Substitutions in a nanobody against an SKP1 component protein

The nanobody covers a surface of helices and adjoining loops on the SKP1 component POZ domain-containing protein of Vitrella brassicaformis. Nonpolar side chains lie there alongside exposed backbone and acidic residues. All the complexes described here are computer models, and every binding outcome is a prediction drawn from them, not a measurement.

Target sequence: MIKVQSADGELVEIPLEAARRSNVVKGILEGASDESQITLPIDAHLLNMVFHKYCGHYAGREIPVIKPPLQSTDHIGEVLLLEREVLGTADRQELYQVMKAADCLDLQSLLQLTYAAMACHIRFDQTGPAVALSKRSRLVKL

Starting nanobody: EVQLVESGGGVVQPGGSLRLSCVASRITSRNYLMAWYRQTPGNQRDWLATIFDERAINYADSVKGRFTVSRDNAKNTVYLQMNSLRPEDTALYYCRDLKGGYWGQGTLVTVSS

In silico complex, binder last:
């Protein structure tokens, strides 16, 4: 466990395995003593979502590669369900906050997931009815 | 895309001080993360310090209390104030944009009597 002081002044303890998934935290730890406290500009809630919820879901496992979003509605659904399962953000604003935290921490797998999920939300909002009709046959003769 | 230019390196006697600068071009003032590293020949680059903002600064144990990192966002510049320099601090010093993974070309610091 390592100790992290959050931007909102809370002390959050993070498993070492989870911390090392962040290239930023990993780099700091390589130069720090084992008992060093690290200060991050991230609120405690987001630290818990990133290091306990997301990293806890994949504890002791490799994180799967997130396929890039495609035009298929099946892939959009898969990305959004995965985000719901491993993060369960309350709304897109919280998803965006998690994405900014992943970017700040250079946690590439989470950044990829949150970017993919944001892109899927935007495309789904813009193409909902049109996407539903994307596979229709030509029926104008009828 | 970021280009980083370090400056302020030179030759100094043990116990002396130097101030390094790292100027970032094309960087926007987003949630960017800057770090200082150093490298001796034949070795990996060693992390020295990271600055997120003035409240979130971390130092390697080897330089804690002797080195101070600071930033001037208006100038897109990060500084490394090095005090009580030792011969072991002789190295090529780099700044790094941790978000993008970009490195500067480095500035040489030599500490010798």
């Amino acid at each position: 466990m390592i100790k992290v002081q959050s931007a909102d002044g809370e002390l959050v303890e993070i498993p070492l395995e989870a911390a090392r998934r962040s290239n930023v935290v990993k780099g700091i730890l390589e130069g720090a003593s084992d008992e060093s406290q690290i200060t991050l500009p991230i609120d405690a809630h987001l630290l818990n979502m990133v290091f306990h919820k997301y990293c806890g879901h994949y504890a002791g496992r490799e994180i799967p590669v997130i396929k890039p979003p495609l035009q298929s509605t099946d892939h959009i659904g898969e990305v959004l369900l995965l985000e719901r399962e491993v993060l369960g953000t309350a709304d897109r604003q919280e998803l965006y906050q998690v994405m900014k935290a992943a970017d700040c921490l250079d946690l590439q797998s989470l950044l990829q997931l949150t970017y993919a999920a944001m892109a899927c939300h935007i495309r789904f909002d813009q193409t909902g009815p049109a996407v539903a009709l994307s596979k229709r046959s030509r029926l104008v003769k009828l | 895309e970021v280009q980083l230019v370090e400056s302020g390196g030179g030759v100094v006697q043990p116990g002396g001080s130097l101030r390094l600068s790292c100027v970032a071009s094309r960087i926007t003032s987003r949630n960017y993360l800057m770090a200082w590293y150093r490298q001796t020949p034949g070795n990996q680059r060693d992390w020295l310090a990271t600055i997120f903002d003035e409240r979130a600064i971390n130092y390697a144990d080897s330089v804690k209390g002797r080195f101070t990192v600071s930033r001037d966002n208006a100038k897109n510049t990060v500084y490394l104030q090095m005090n009580s320099l030792r011969p072991e601090d002789t190295a090529l010093y780099y700044c790094r944009d941790l978000k993008g993974g970009y490195w500067g070309q480095g500035t040489l610091v030599t500490v010798s009597s």

Residues are numbered sequentially along each chain, not by an antibody scheme. At the start, L33 in the binder's first binding loop, CDR1, touches target V24. In CDR2, T50, F52, A56 and N58 together cover target V24, I28, I38 through P41, and C104, while K99 in CDR3 forms a salt bridge with target D103. From the framework, W47 rests on target I28 and G31, and D61 hydrogen bonds to target S33. Each mutant is made from, and compared with, the working design, meaning the best one so far.

Q: What does L33F do in the binder's CDR1?

A: The mutant is predicted to bind more tightly and becomes the working design. Leucine touches only target V24, whereas phenylalanine also reaches C104, which binder F52 gives up. Binder L98 gains contact with target G27 as well. The ring may help by covering more of this nonpolar patch.

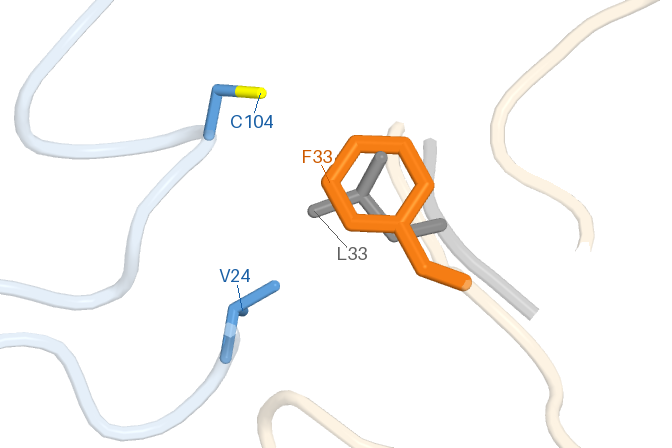
L33F beside target V24 and C104, with the old side chain in gray, the new one in orange and target residues in blue. The close-ups each come from a single predicted structure, whose polar contacts are dashed; the text follows the consensus of the predictions, so the two can differ.

Q: How does N58H, in CDR2, fare?

A: It brings a large predicted loss and is dropped. Asparagine lies against target I38 and T39 and hydrogen bonds to the T39 backbone. With histidine, the complex cannot be modelled reliably, so it is only an inference that the ring is too bulky for this close approach.

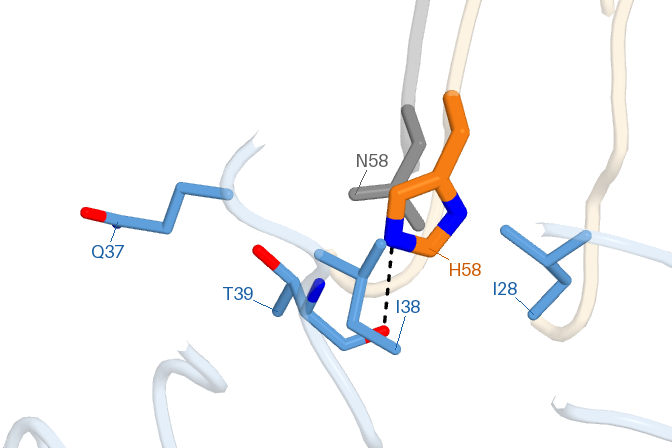
N58H with target I28, Q37, I38 and T39.

Q: What follows from F52V, also in CDR2?

A: Predicted binding is far weaker, so phenylalanine stays. Its ring spans target V24, I28, L40 and P41, all nonpolar. The mutant has no dependable placement on the target, but valine is plausibly too short to bridge those residues.

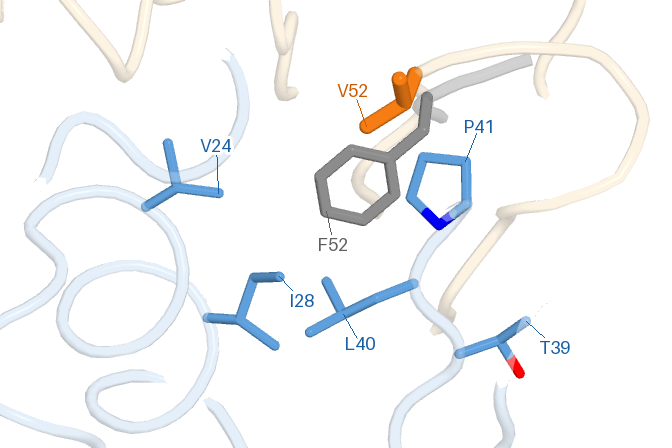
F52V with target V24, I28, T39, L40 and P41.

Q: And F52I, at the same position?

A: This mutant underperforms in silico and is set aside. Isoleucine keeps target V24 and P41 but loses I28 and L40. Binder N58 and L98 also lose packing, against target T39 and G27 respectively, although binder D61 gains a hydrogen bond to target S33. Being nonpolar seems insufficient here without the breadth of a ring.

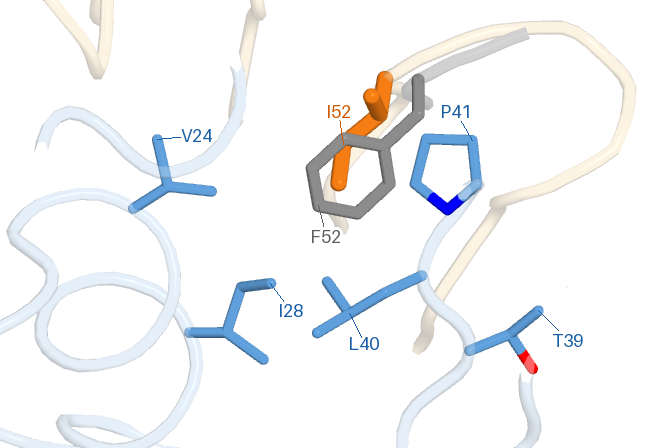
F52I among target V24, I28, T39, L40 and P41.

Q: What happens when N58D puts an acid in CDR2?

A: The result is a predicted gain, and D58 is carried forward. Aspartate retains asparagine's contacts with target I38 and T39, including the backbone hydrogen bond, and adds another hydrogen bond to T39, which may explain the gain. Nearby, binder F33 picks up target L40 and P41, while binder F52 releases target V24, I28 and L40.

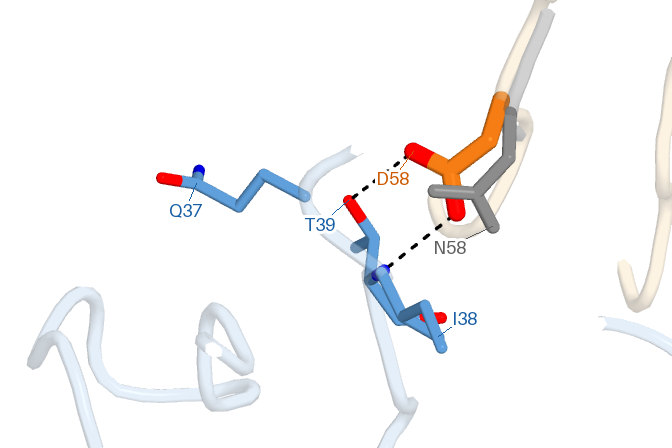
N58D alongside target Q37, I38 and T39.

Q: What is the effect of I57T, next door in CDR2?

A: Predicted binding is essentially unchanged, and the working design keeps I57. Isoleucine only grazes target T39, and threonine makes no lasting contact. Target L40 passes from binder F33 to F52, and F33 also loses target P41. Position 57 appears to contribute little directly.

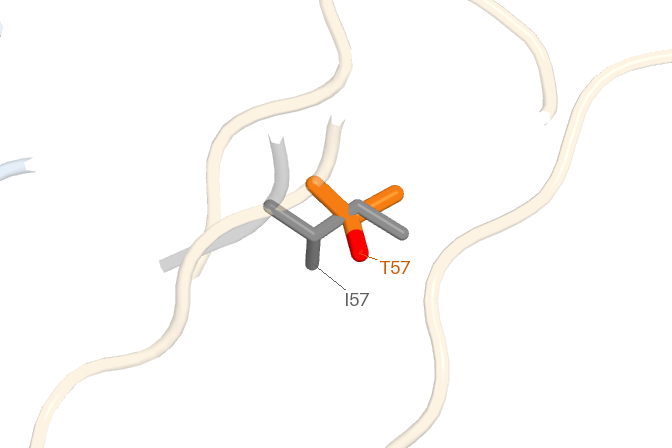
I57T, with no target residue near enough to draw.

Q: How does R30S, which removes a charge from CDR1, compare?

A: It is predicted to bind worse, so R30 remains. Neither arginine nor serine consistently touches the target, and the contacts do not explain the loss.

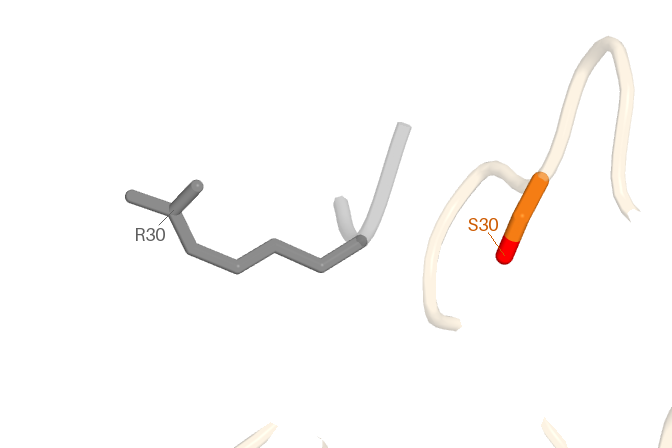
R30S, with the old binder overlaid on the new pose and no target residue close enough to show.

Q: What comes of shortening a CDR2 side chain with D58S?

A: Serine outperforms aspartate in silico and enters the working design. It keeps the contact with target I38 and the hydrogen bond to the T39 backbone, but gives up the other T39 contacts. Binder F52 regains target V24, I28 and L40, as binder F33 leaves target V24, L40 and P41. The extra hydrogen bond is evidently dispensable, and a smaller residue may let F52 settle back onto the nonpolar patch.

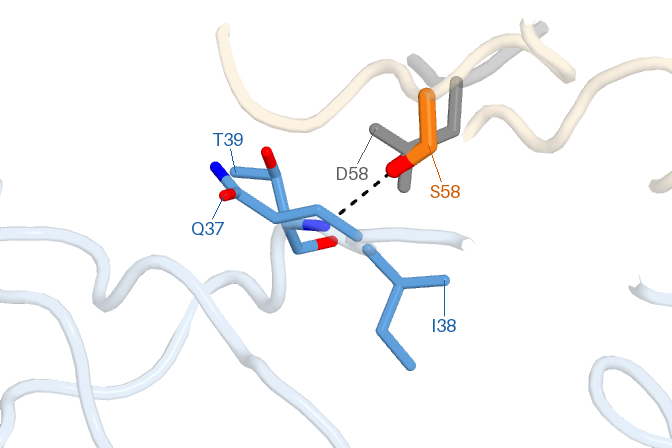
D58S next to target Q37, I38 and T39.

Q: Back in CDR1, what does F33I change?

A: The mutant is predicted to bind better, and I33 is adopted. By now phenylalanine touches only target C104, and isoleucine does the same. Binder F52 gains target C104 while losing I28, and binder S58 adds packing against target T39. A more compact nonpolar residue may leave CDR2 more room, so the best size at one position probably depends on its neighbours.

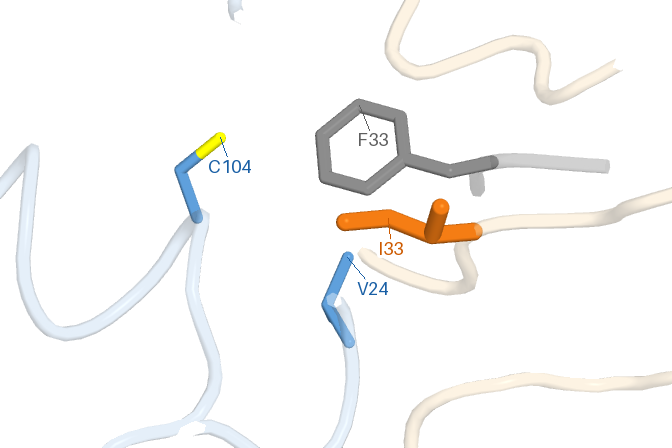
F33I with target V24 and C104.

Q: How does L98Y turn out in CDR3?

A: It is predicted to bind far more weakly and is discarded. Leucine fits against V24, G27 and I28 on a target helix, while tyrosine contacts only the first two. Glycine leaves a shallow spot on a helix, and a flat ring may suit it less well than leucine's forked tip.

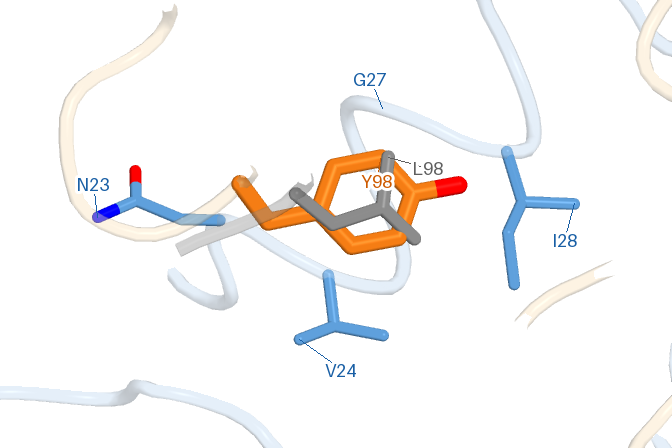
L98Y against target N23, V24, G27 and I28.

Q: What about R96K, an exchange of positive residues in CDR3?

A: There is a predicted loss, and arginine is retained. Both residues form a salt bridge with target E30, so the contacts alone give no reason. Arginine's broad charged group can offer more hydrogen bonds to a carboxylate, which might matter here.

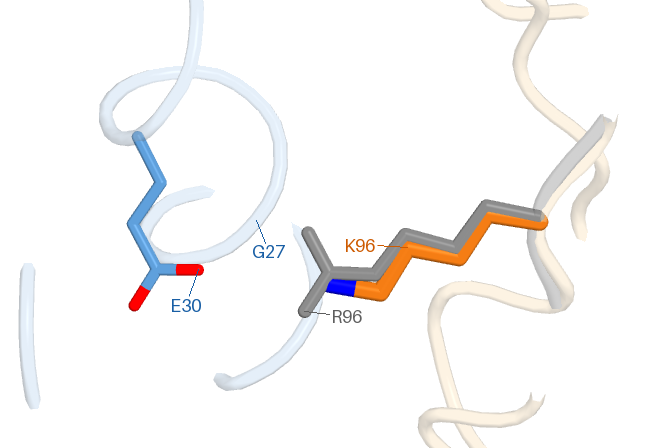
R96K near target G27 and E30.

Q: What does T50R bring to CDR2?

A: The substitution underperforms in silico and is not kept. Arginine preserves threonine's contact with target I28 and adds a salt bridge to target E35, but the framework contacts shift. Binder R45 and W47 gain backbone hydrogen bonds with target A32, and W47 meets target E35. In exchange, W47 loses target I28 and its backbone bond to G31, and binder Y37 loses its bond to the target G27 backbone. The displaced contacts seem to be worth more than the new ones.

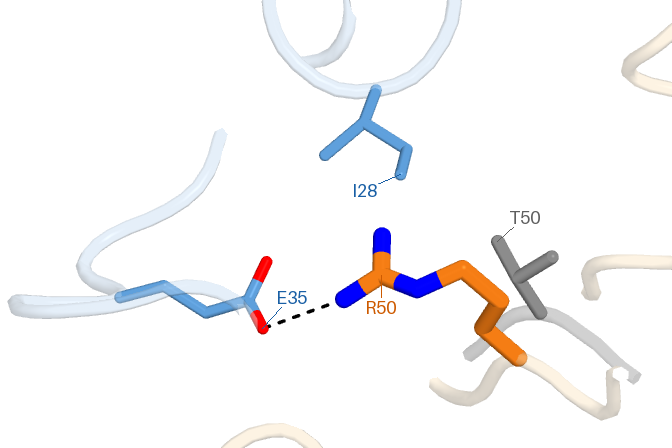
T50R with target I28 and E35.

Q: How does I33N, a polar substitution in CDR1, perform?

A: It is predicted to bind more weakly, leaving I33 in place. Asparagine trades isoleucine's packing against target C104 for a hydrogen bond to that residue's backbone, and it also touches target V24. One bond may not repay the cost of taking an amide out of water.

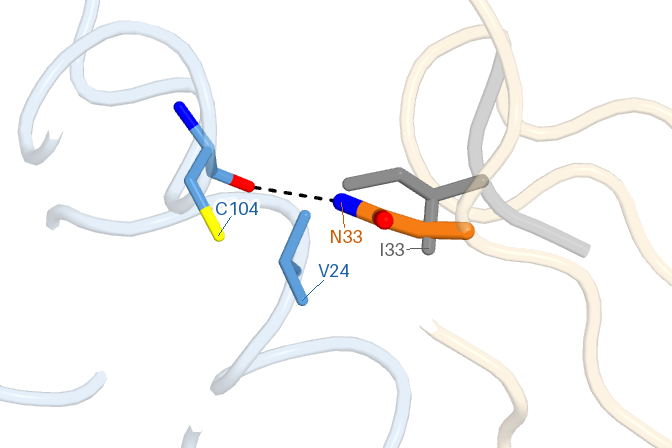
I33N beside target V24 and C104.

Q: What happens with L98I, which swaps isomers in CDR3?

A: The predicted loss is large, and leucine stays. Isoleucine holds target V24 and G27 but misses I28, while binder K99 gains target V24. Since the two side chains have the same size, the position of the branch is the likely cause.

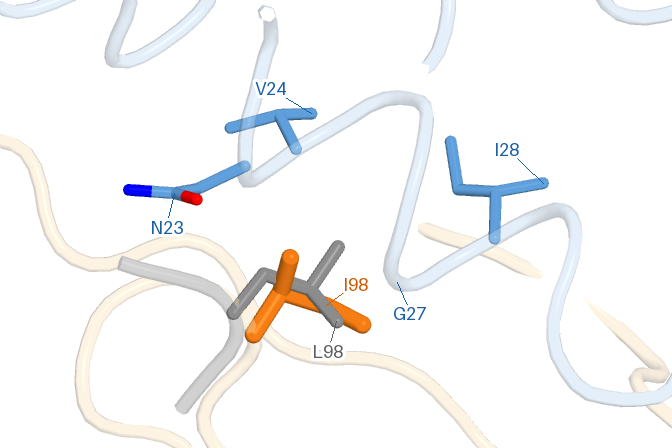
L98I with target N23, V24, G27 and I28.

Q: And L98W, at that same site?

A: This mutant is predicted to bind much worse and is rejected. No trustworthy arrangement emerges to compare with leucine's hold on target V24, G27 and I28. Tryptophan may simply be too large to fit against the helix.

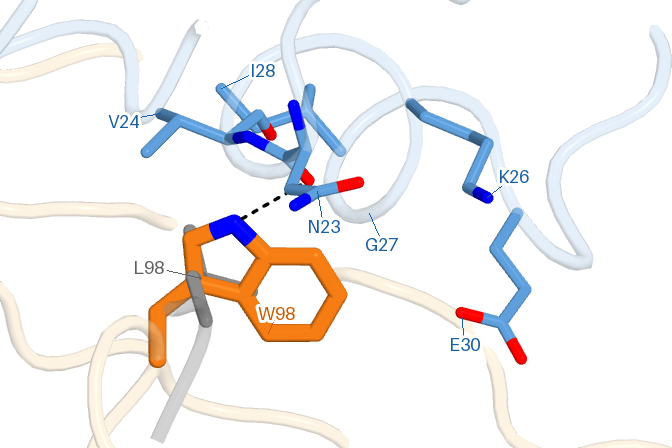
L98W with target N23, V24, K26, G27, I28 and E30.

Q: What results from changing rings in CDR2 with F52H?

A: Histidine underperforms phenylalanine in silico, so F52 stands. Of target V24, L40, P41 and C104, only P41 stays in contact, and binder S58 loses its packing against target T39. A smaller, polar ring appears poorly matched to this oily surface.

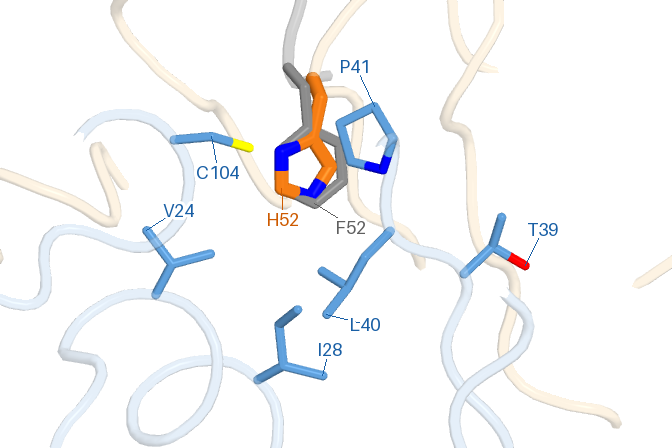
F52H among target V24, I28, T39, L40, P41 and C104.

Q: How does L98V fare in CDR3?

A: It is predicted to bind worse, and the working design is unchanged. Valine reaches target V24 but neither G27 nor I28. Binder W47, T50 and S58 lose packing against target A32, I28 and T39 respectively. Binder D61 now touches target E35 and bonds to it through its own backbone, bringing two negative charges close together. Valine is probably too short to take leucine's place.

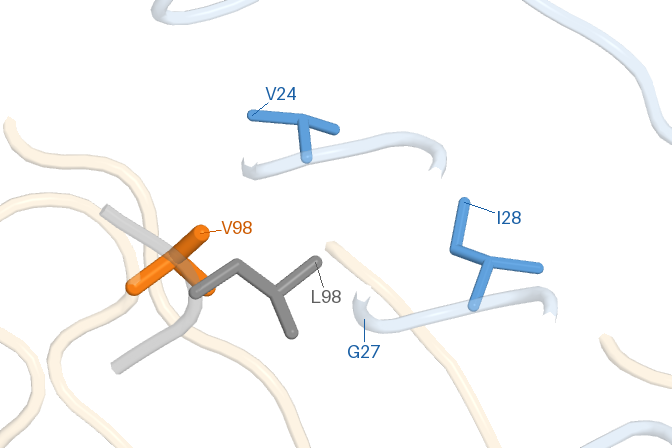
L98V facing target V24, G27 and I28.

The best design overall is the one obtained with F33I. It differs from the start by L33I and N58S and is predicted to bind far more tightly, with a confidently modelled interface.

Final nanobody: EVQLVESGGGVVQPGGSLRLSCVASRITSRNYIMAWYRQTPGNQRDWLATIFDERAISYADSVKGRFTVSRDNAKNTVYLQMNSLRPEDTALYYCRDLKGGYWGQGTLVTVSS

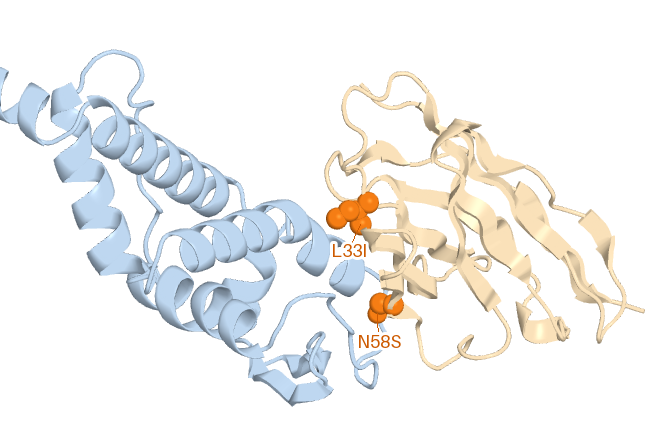
The whole final complex, with the target in pale blue, the binder in pale orange and the side chains changed by L33I and N58S as orange spheres.

The predictions favor a closely fitted nonpolar core against this target. Binder position 52 wants phenylalanine across target V24, L40, P41 and C104. Position 98 wants leucine, the only residue tried there that is seen to reach target I28 as well as V24 and G27. Position 33 does best with isoleucine against target C104, and position 58 with a small polar residue, preferably serine, bonded to the target T39 backbone.

Around that core, the favored design pairs binder R96 with target E30 and keeps binder T50 on target I28. It also has binder N31 and K99 at target D103, and framework Y37 and W47 bonded to the target backbone, though no mutant tests those four directly. The predictions argue against smaller or polar residues at 52, a change of shape at 98, asparagine at 33, histidine at 58, arginine at 50, and replacing R30 or R96. An added hydrogen bond or salt bridge is no assurance of a predicted gain when it costs existing packing.